Interviewer: The target is the KEOPS complex Pcc1-like subunit from Halobacteria.

Target sequence: MKRARVETTHDHAATIAAALRPDNTPSMSTDVSDDVVRTTIERETAGGLQSTVDDYVVNLTVAETVARTAREHDNHE

Starting binder: MKEEEREEILEMMKKLFEKILPLARQLRKNNPALPFSLYVYDEDDTYEIELDKDGNLTLMLNGEIIAQAKIN

Backbone model:
């Protein structure tokens, strides 16, 4: 069993996690603690882990960009 | 067998390291202070990629630096 843990810090961690969870597979679990989004991934093989981690990194990048833009709009600062 | 598995994971992490470079550059353009940590581990080894807010991307195996790059 191979495990990956991706931890990122965000001003709006809950928003990031909400954007990520719909795309999570059964092999993935996303949690939020304070300002940290933590996603754990478990796969039987390194190749499977690589594929899932690659997809997650792309999704995380998109989620952060969208959440940042939405936060700036809502806060009106 | 362990060496083969470790080599496979290390190659995976090296590919991720290269793939993260352009994504990290884009992320920093939008949010320069966004830190990032990625850990891959099993019973024997821990592989880590970190991006700090200064733009240093570092790949480590069990705490030893394998690769490092400056994003900006």
């Amino acid at each position: 069993m191979k495990r990956a843990r991706v931890e990122t810090t965000h001003d709006h961690a809950a928003t990031i996690a909400a954007a990520l969870r719909p795309d999570n597979t059964p092999s993935m679990s996303t949690d939020v603690s304070d300002d940290v989004v933590r996603t754990t991934i478990e796969r039987e093989t390194a190749g499977g882990l690589q594929s899932t981690v690659d997809d997650y990194v792309v999704n995380l990048t998109v989620a952060e960009t969208v959440a940042r833009t939405a936060r700036e709009h809502d806060n009106h600062e | 067998m362990k060496e083969e598995e470790r080599e496979e994971i290390l190659e995976m992490m090296k590919k991720l390291f290269e793939k993260i470079l352009p994504l990290a550059r884009q992320l920093r353009k939008n949010n320069p202070a966004l830190p990032f940590s990625l850990y891959v581990y099993d019973e024997d080894d821990t592989y880590e990629i970190e991006l700090d807010k200064d733009g240093n991307l570092t790949l480590m195996l069990n705490g030893e630096i394998i690769a490092q790059a400056k994003i900006n």

Designer: Every structure and binding outcome here is a prediction from a modeled interface, not a measurement.

Interviewer: What does Leu16Val + Asn30Asp + Asp42Ser do to the binder?

Designer: Predicted binding is essentially unchanged, so the starting design remains the incumbent. Binder Val16 meets target Val53 as leucine did. Asp30 trades a hydrogen bond to target Thr65 for a salt bridge with Arg68, perhaps an even exchange, while binder position 42 stays at the fringe.

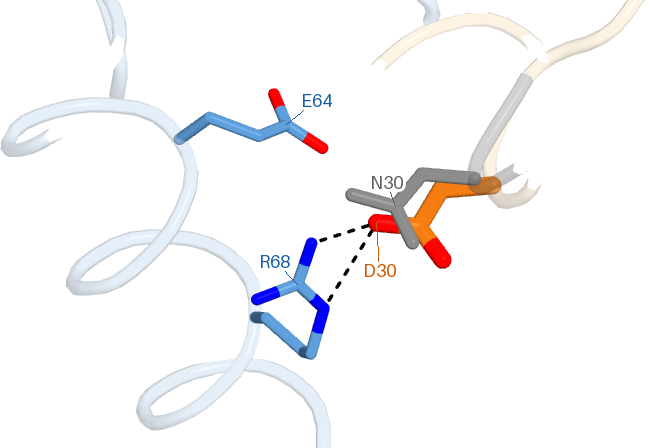
Asn30Asp near target Glu64 and Arg68, with the old binder overlaid on the new pose: old side chain gray, new orange, target residues blue. Dashes in these pictures mark polar contacts in a single prediction; a bond that most other predictions lack is treated as absent in the text.

Interviewer: What about Pro35Ile, in the binder's first strand?

Designer: It is predicted to improve binding and becomes the incumbent. Proline rested against target Thr9, whereas isoleucine hydrogen-bonds to it, backbone to backbone. Proline has no amide hydrogen to donate, so replacing it probably extends the pairing between binder and target strands.

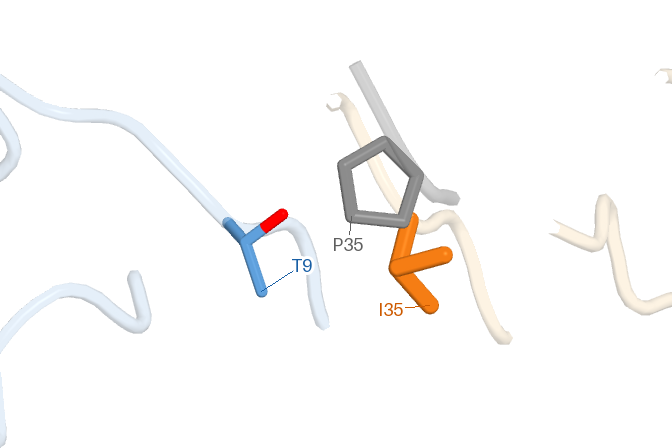
Pro35Ile beside target Thr9.

Interviewer: And Leu34Ile, in the preceding loop?

Designer: The predicted effect is positive, and it is carried forward. Leucine only grazed target Thr9, His10 and Glu64; isoleucine settles against Thr8. Binder Asn30 and Asn31 also gain contact with target Glu64, suggesting that branching nearer the backbone seats this region better.

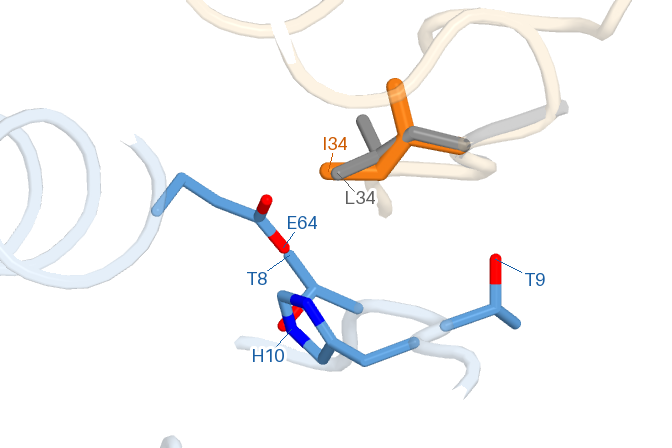
Leu34Ile with target Thr8, Thr9, His10 and Glu64.

Interviewer: How does Ser37Trp fare?

Designer: It is predicted to be tolerated, without gain, so the incumbent stands. Tryptophan keeps the backbone bond to target Glu7 and lays its ring against Glu7 and Thr9. Losses elsewhere may offset that, including binder Phe36's contact with target Leu60 and binder Asp42's salt bridge to target Lys2.

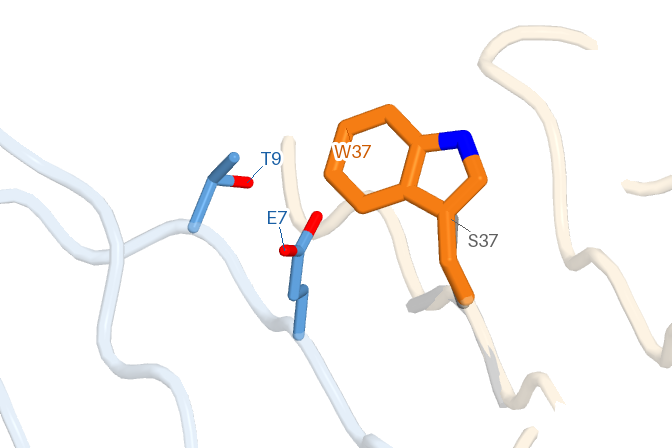
Ser37Trp with target Glu7 and Thr9.

Interviewer: What happens with Phe36Leu?

Designer: By the model, it is about as likely to bind, and phenylalanine stays. The ring spans Val6 and Thr8 on the target's strand and Val57 and Leu60 on its helix. Leucine retains only Thr8, and the contacts don't explain why that costs so little.

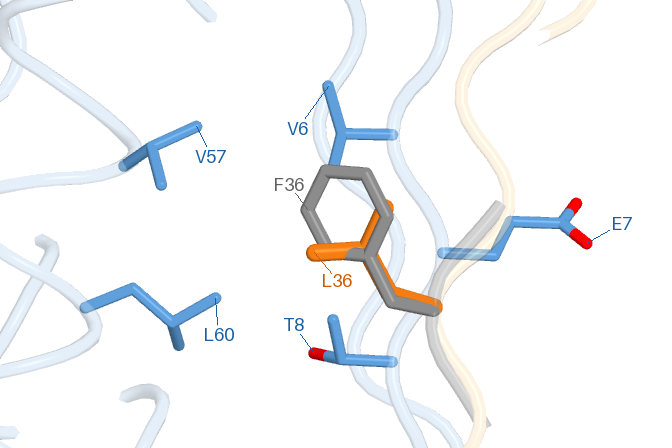
Phe36Leu among target Val6, Glu7, Thr8, Val57 and Leu60.

Interviewer: Next is Glu5Gln + Ile35Asp + Val40Leu.

Designer: The set is predicted to impair binding and is dropped. Neutral Gln5 loses the salt bridge to target Lys2. Asp35 preserves the backbone bonds to target Thr9, and Leu40 keeps target Leu49 but loses Ala4. Binder Asn31 also lets go of target Thr9 and Glu64. No single substitution can be blamed.

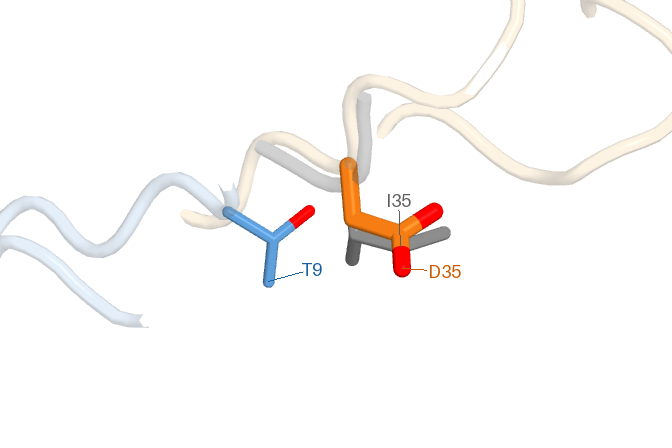
Ile35Asp beside target Thr9.

Interviewer: And Leu23Val + Asn30Asp + Ser37Arg?

Designer: Together they are predicted to be advantageous, giving a new incumbent. In the binder's first helix, Val23 keeps target Val57 and exchanges Val58 for Thr61. Asp30 retains the hydrogen bond to target Thr65 and adds a backbone hydrogen bond to Arg68, whose positive charge may suit an acidic neighbor. Arg37 pairs with target Glu7 through its backbone, as serine did. The credit belongs to the set, especially since Asn30Asp appeared earlier in a neutral combination.

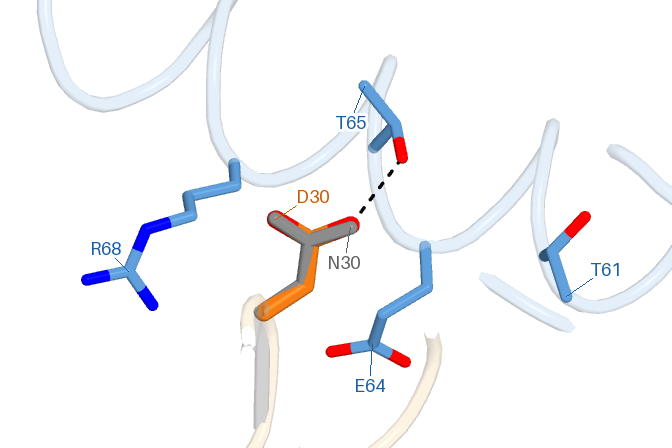
Asn30Asp with target Thr61, Glu64, Thr65 and Arg68.

Interviewer: Does Phe36Leu behave differently on this incumbent?

Designer: The predicted effect is again neutral, and it is not kept. Leucine once more holds only target Thr8, while binder Tyr41 and Asp42 lose their bonds to target Arg3 and Lys2. Apparently position 36 need not be aromatic.

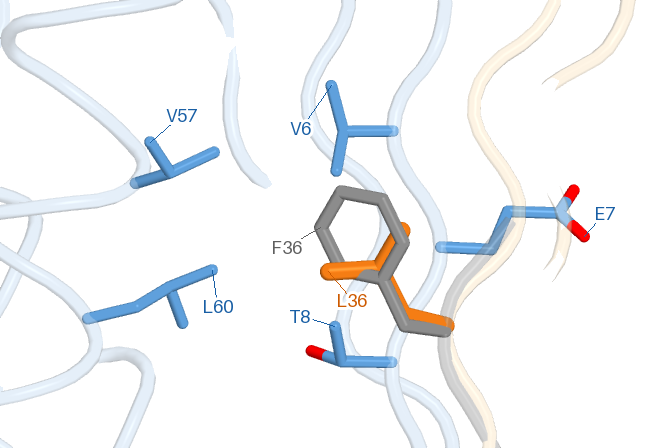
Phe36Leu with target Val6, Glu7, Thr8, Val57 and Leu60.

Interviewer: What comes of Ala33Val + Arg37Leu + Val40Tyr?

Designer: That design is far less likely to bind, by the model, and is discarded. Val33 still only skims target Thr9, and Leu37 keeps the backbone bond to target Glu7. Tyr40 reaches target Lys2 as well as Leu49, while binder Ile9 loses Lys2 and binder Leu16 loses target Gln50. The bulky ring may crowd the binder's helix, though it is not tested alone.

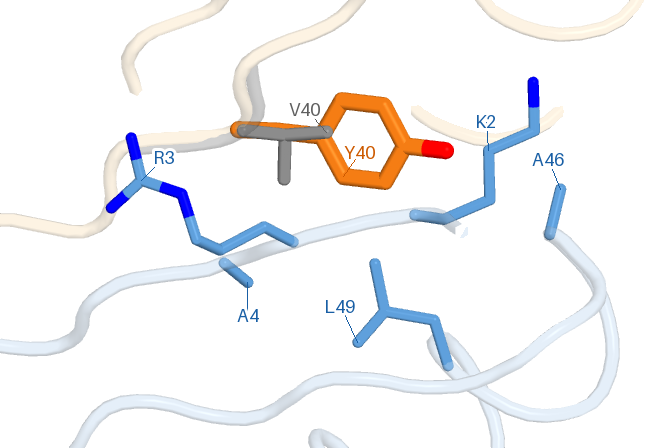
Val40Tyr among target Lys2, Arg3, Ala4, Ala46 and Leu49.

Interviewer: What about Ile9Met, in that helix?

Designer: It is predicted to leave binding about the same, so isoleucine remains. The longer methionine keeps target Lys2 and reaches Ala46, but binder Met12 loses Ala46. One side chain seems simply to take over from another.

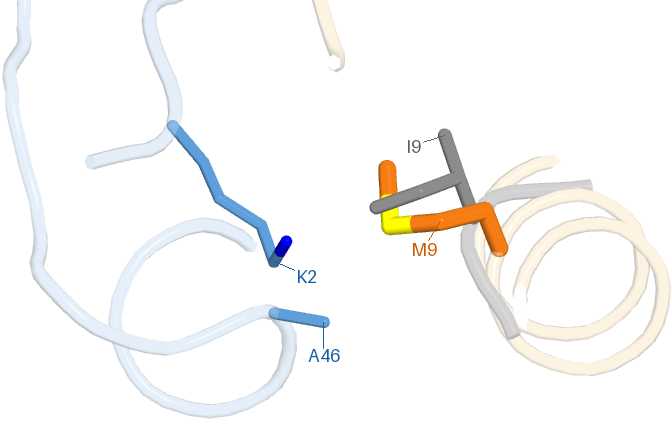
Ile9Met with target Lys2 and Ala46.

Interviewer: Then Met12Ile + Leu27Lys + Phe36Met?

Designer: The predicted effect is strongly negative, and none is retained. Ile12 preserves contact with target Ala46 and Gln50. Lys27 keeps target Thr61 but loses Leu60, and Met36 holds only target Thr8. Since leucine at 36 shed the same contacts harmlessly, I suspect the charge at 27, or both positions abandoning Leu60 together.

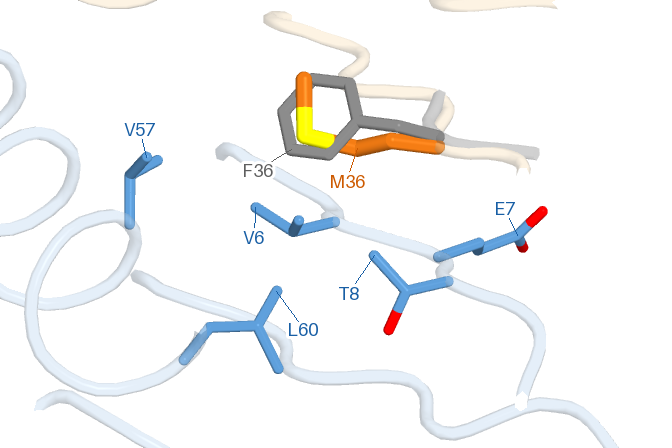
Phe36Met with target Val6, Glu7, Thr8, Val57 and Leu60.

Interviewer: How about Lys15Arg + Phe36Gln + Leu38Thr?

Designer: This combination is predicted to be damaging, so the incumbent holds. Arg15, like lysine, hardly reaches target Gln50. Gln36 keeps target Val6 and Thr8 but loses Val57 and Leu60, and Thr38 shifts from target Val53 to Val6. Both become polar and leave the target's helix, which plausibly leaves its hydrophobic face poorly covered.

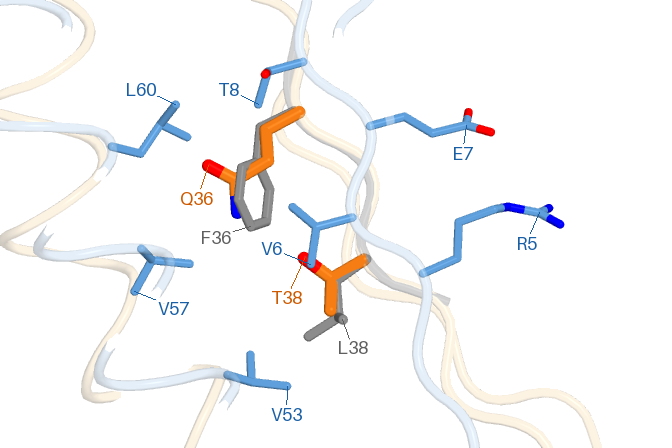
Phe36Gln + Leu38Thr with target Arg5, Val6, Glu7, Thr8, Val53, Val57 and Leu60.

Interviewer: And Lys19Arg?

Designer: The model predicts no real change in binding, and lysine stays. Its salt bridge to target Asp54 disappears, with arginine only brushing Asp54 and Val58. That bridge may therefore contribute little, at least while a positive charge remains nearby.

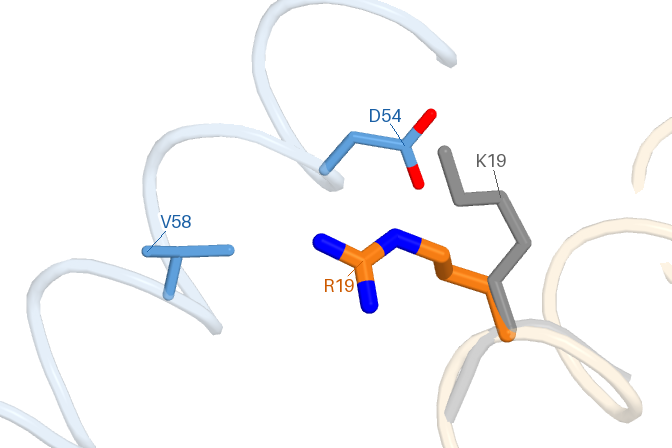
Lys19Arg near target Asp54 and Val58.

Interviewer: What does Leu38Glu do?

Designer: It is predicted to impair binding severely and is rejected. Leucine lay against target Val53; glutamate meets Val6 instead. A carboxylate among these valines would likely lose water without gaining a charged partner. This substitution comes alone, and it fits the decline in the round containing threonine here.

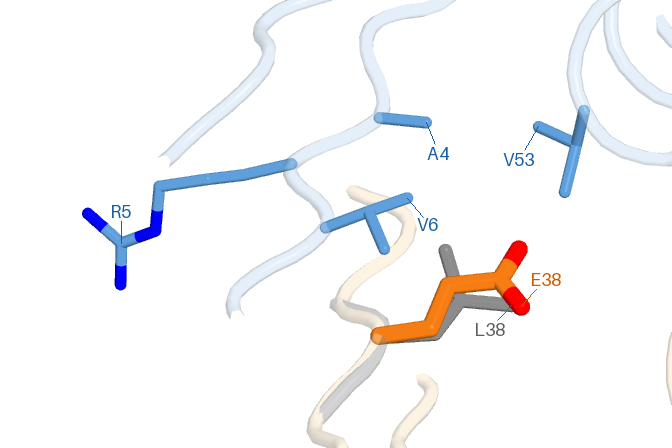
Leu38Glu among target Ala4, Arg5, Val6 and Val53.

Interviewer: What about Ile66Leu, in the binder's fourth strand?

Designer: The swap is predicted to be tolerated but no better, and it is not adopted. Neither side chain has lasting contact with the target, so little effect is unsurprising.

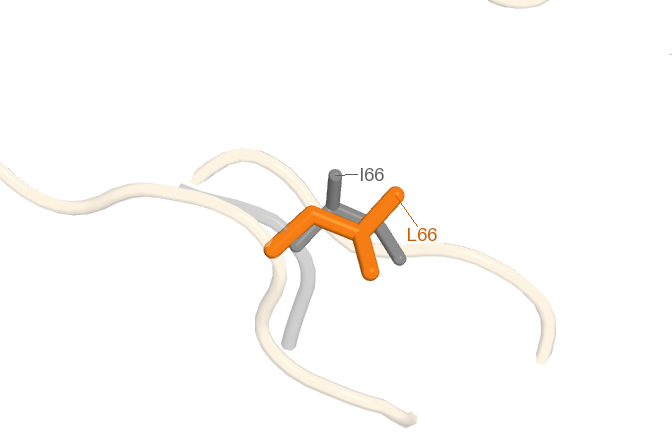
Ile66Leu, with no target residue close enough to draw.

Interviewer: And Glu8Ile + Lys19Leu + Asn31Gly?

Designer: By the model, this variant is much less likely to bind, and the incumbent stays. Ile8 remains marginal to target Ala46, and Leu19 cannot form the salt bridge to target Asp54. Gly31 gives up both the hydrogen bond to target Thr9's backbone and the contact with Glu64. Binder Leu27 loses target Leu60 too. Glycine may loosen the loop, but losing the charge at 19 could also matter.

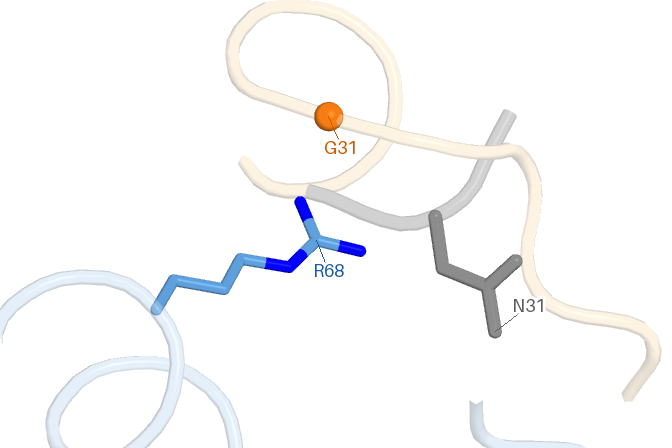
Asn31Gly near target Arg68, with the old binder overlaid on the new pose.

Interviewer: Which design is best overall?

Designer: The one carrying Leu23Val + Asn30Asp + Leu34Ile + Pro35Ile + Ser37Arg. It is predicted to bind far better than the start, with a confidently modeled interface.

Final binder: MKEEEREEILEMMKKLFEKILPVARQLRKDNPAIIFRLYVYDEDDTYEIELDKDGNLTLMLNGEIIAQAKIN

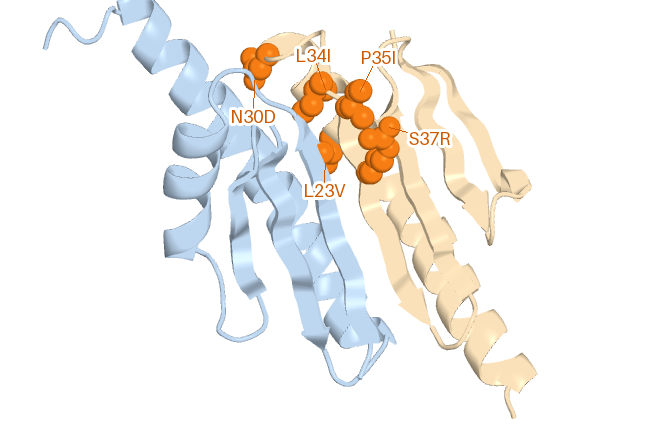
The final complex, target pale blue and binder pale orange, with side chains that differ from the start as orange spheres.

Interviewer: What does this target want from a binder?

Designer: The predictions favor a strand whose backbone pairs with the target's, joining binder positions 35, 37, 39 and 41 to target Thr9, Glu7, Arg5 and Arg3. Position 35 does better with isoleucine than proline, while 37 accepts varied side chains. Just before the strand, isoleucine at 34 suits target Thr8.

They also favor hydrophobic cover for the target's helix. The clearest case is binder Leu38 against target Val53. Binder position 36 takes phenylalanine or leucine, and compact Val40 meets target Leu49. From the binder's helix, Met12, Leu16, Val23 and Leu27 cover the target from Ala46 to Thr61. At the edge, binder Asp30 bonds to target Thr65 and Arg68, and binder Asn31 to target Thr9, though neither is tested alone.

Above all, the predictions argue against a negative charge at binder position 38. More tentatively, because the evidence comes from combinations, they disfavor polar residues at 36 and 38, larger ones at 40, lysine at 27, leucine at 19 and glycine at 31.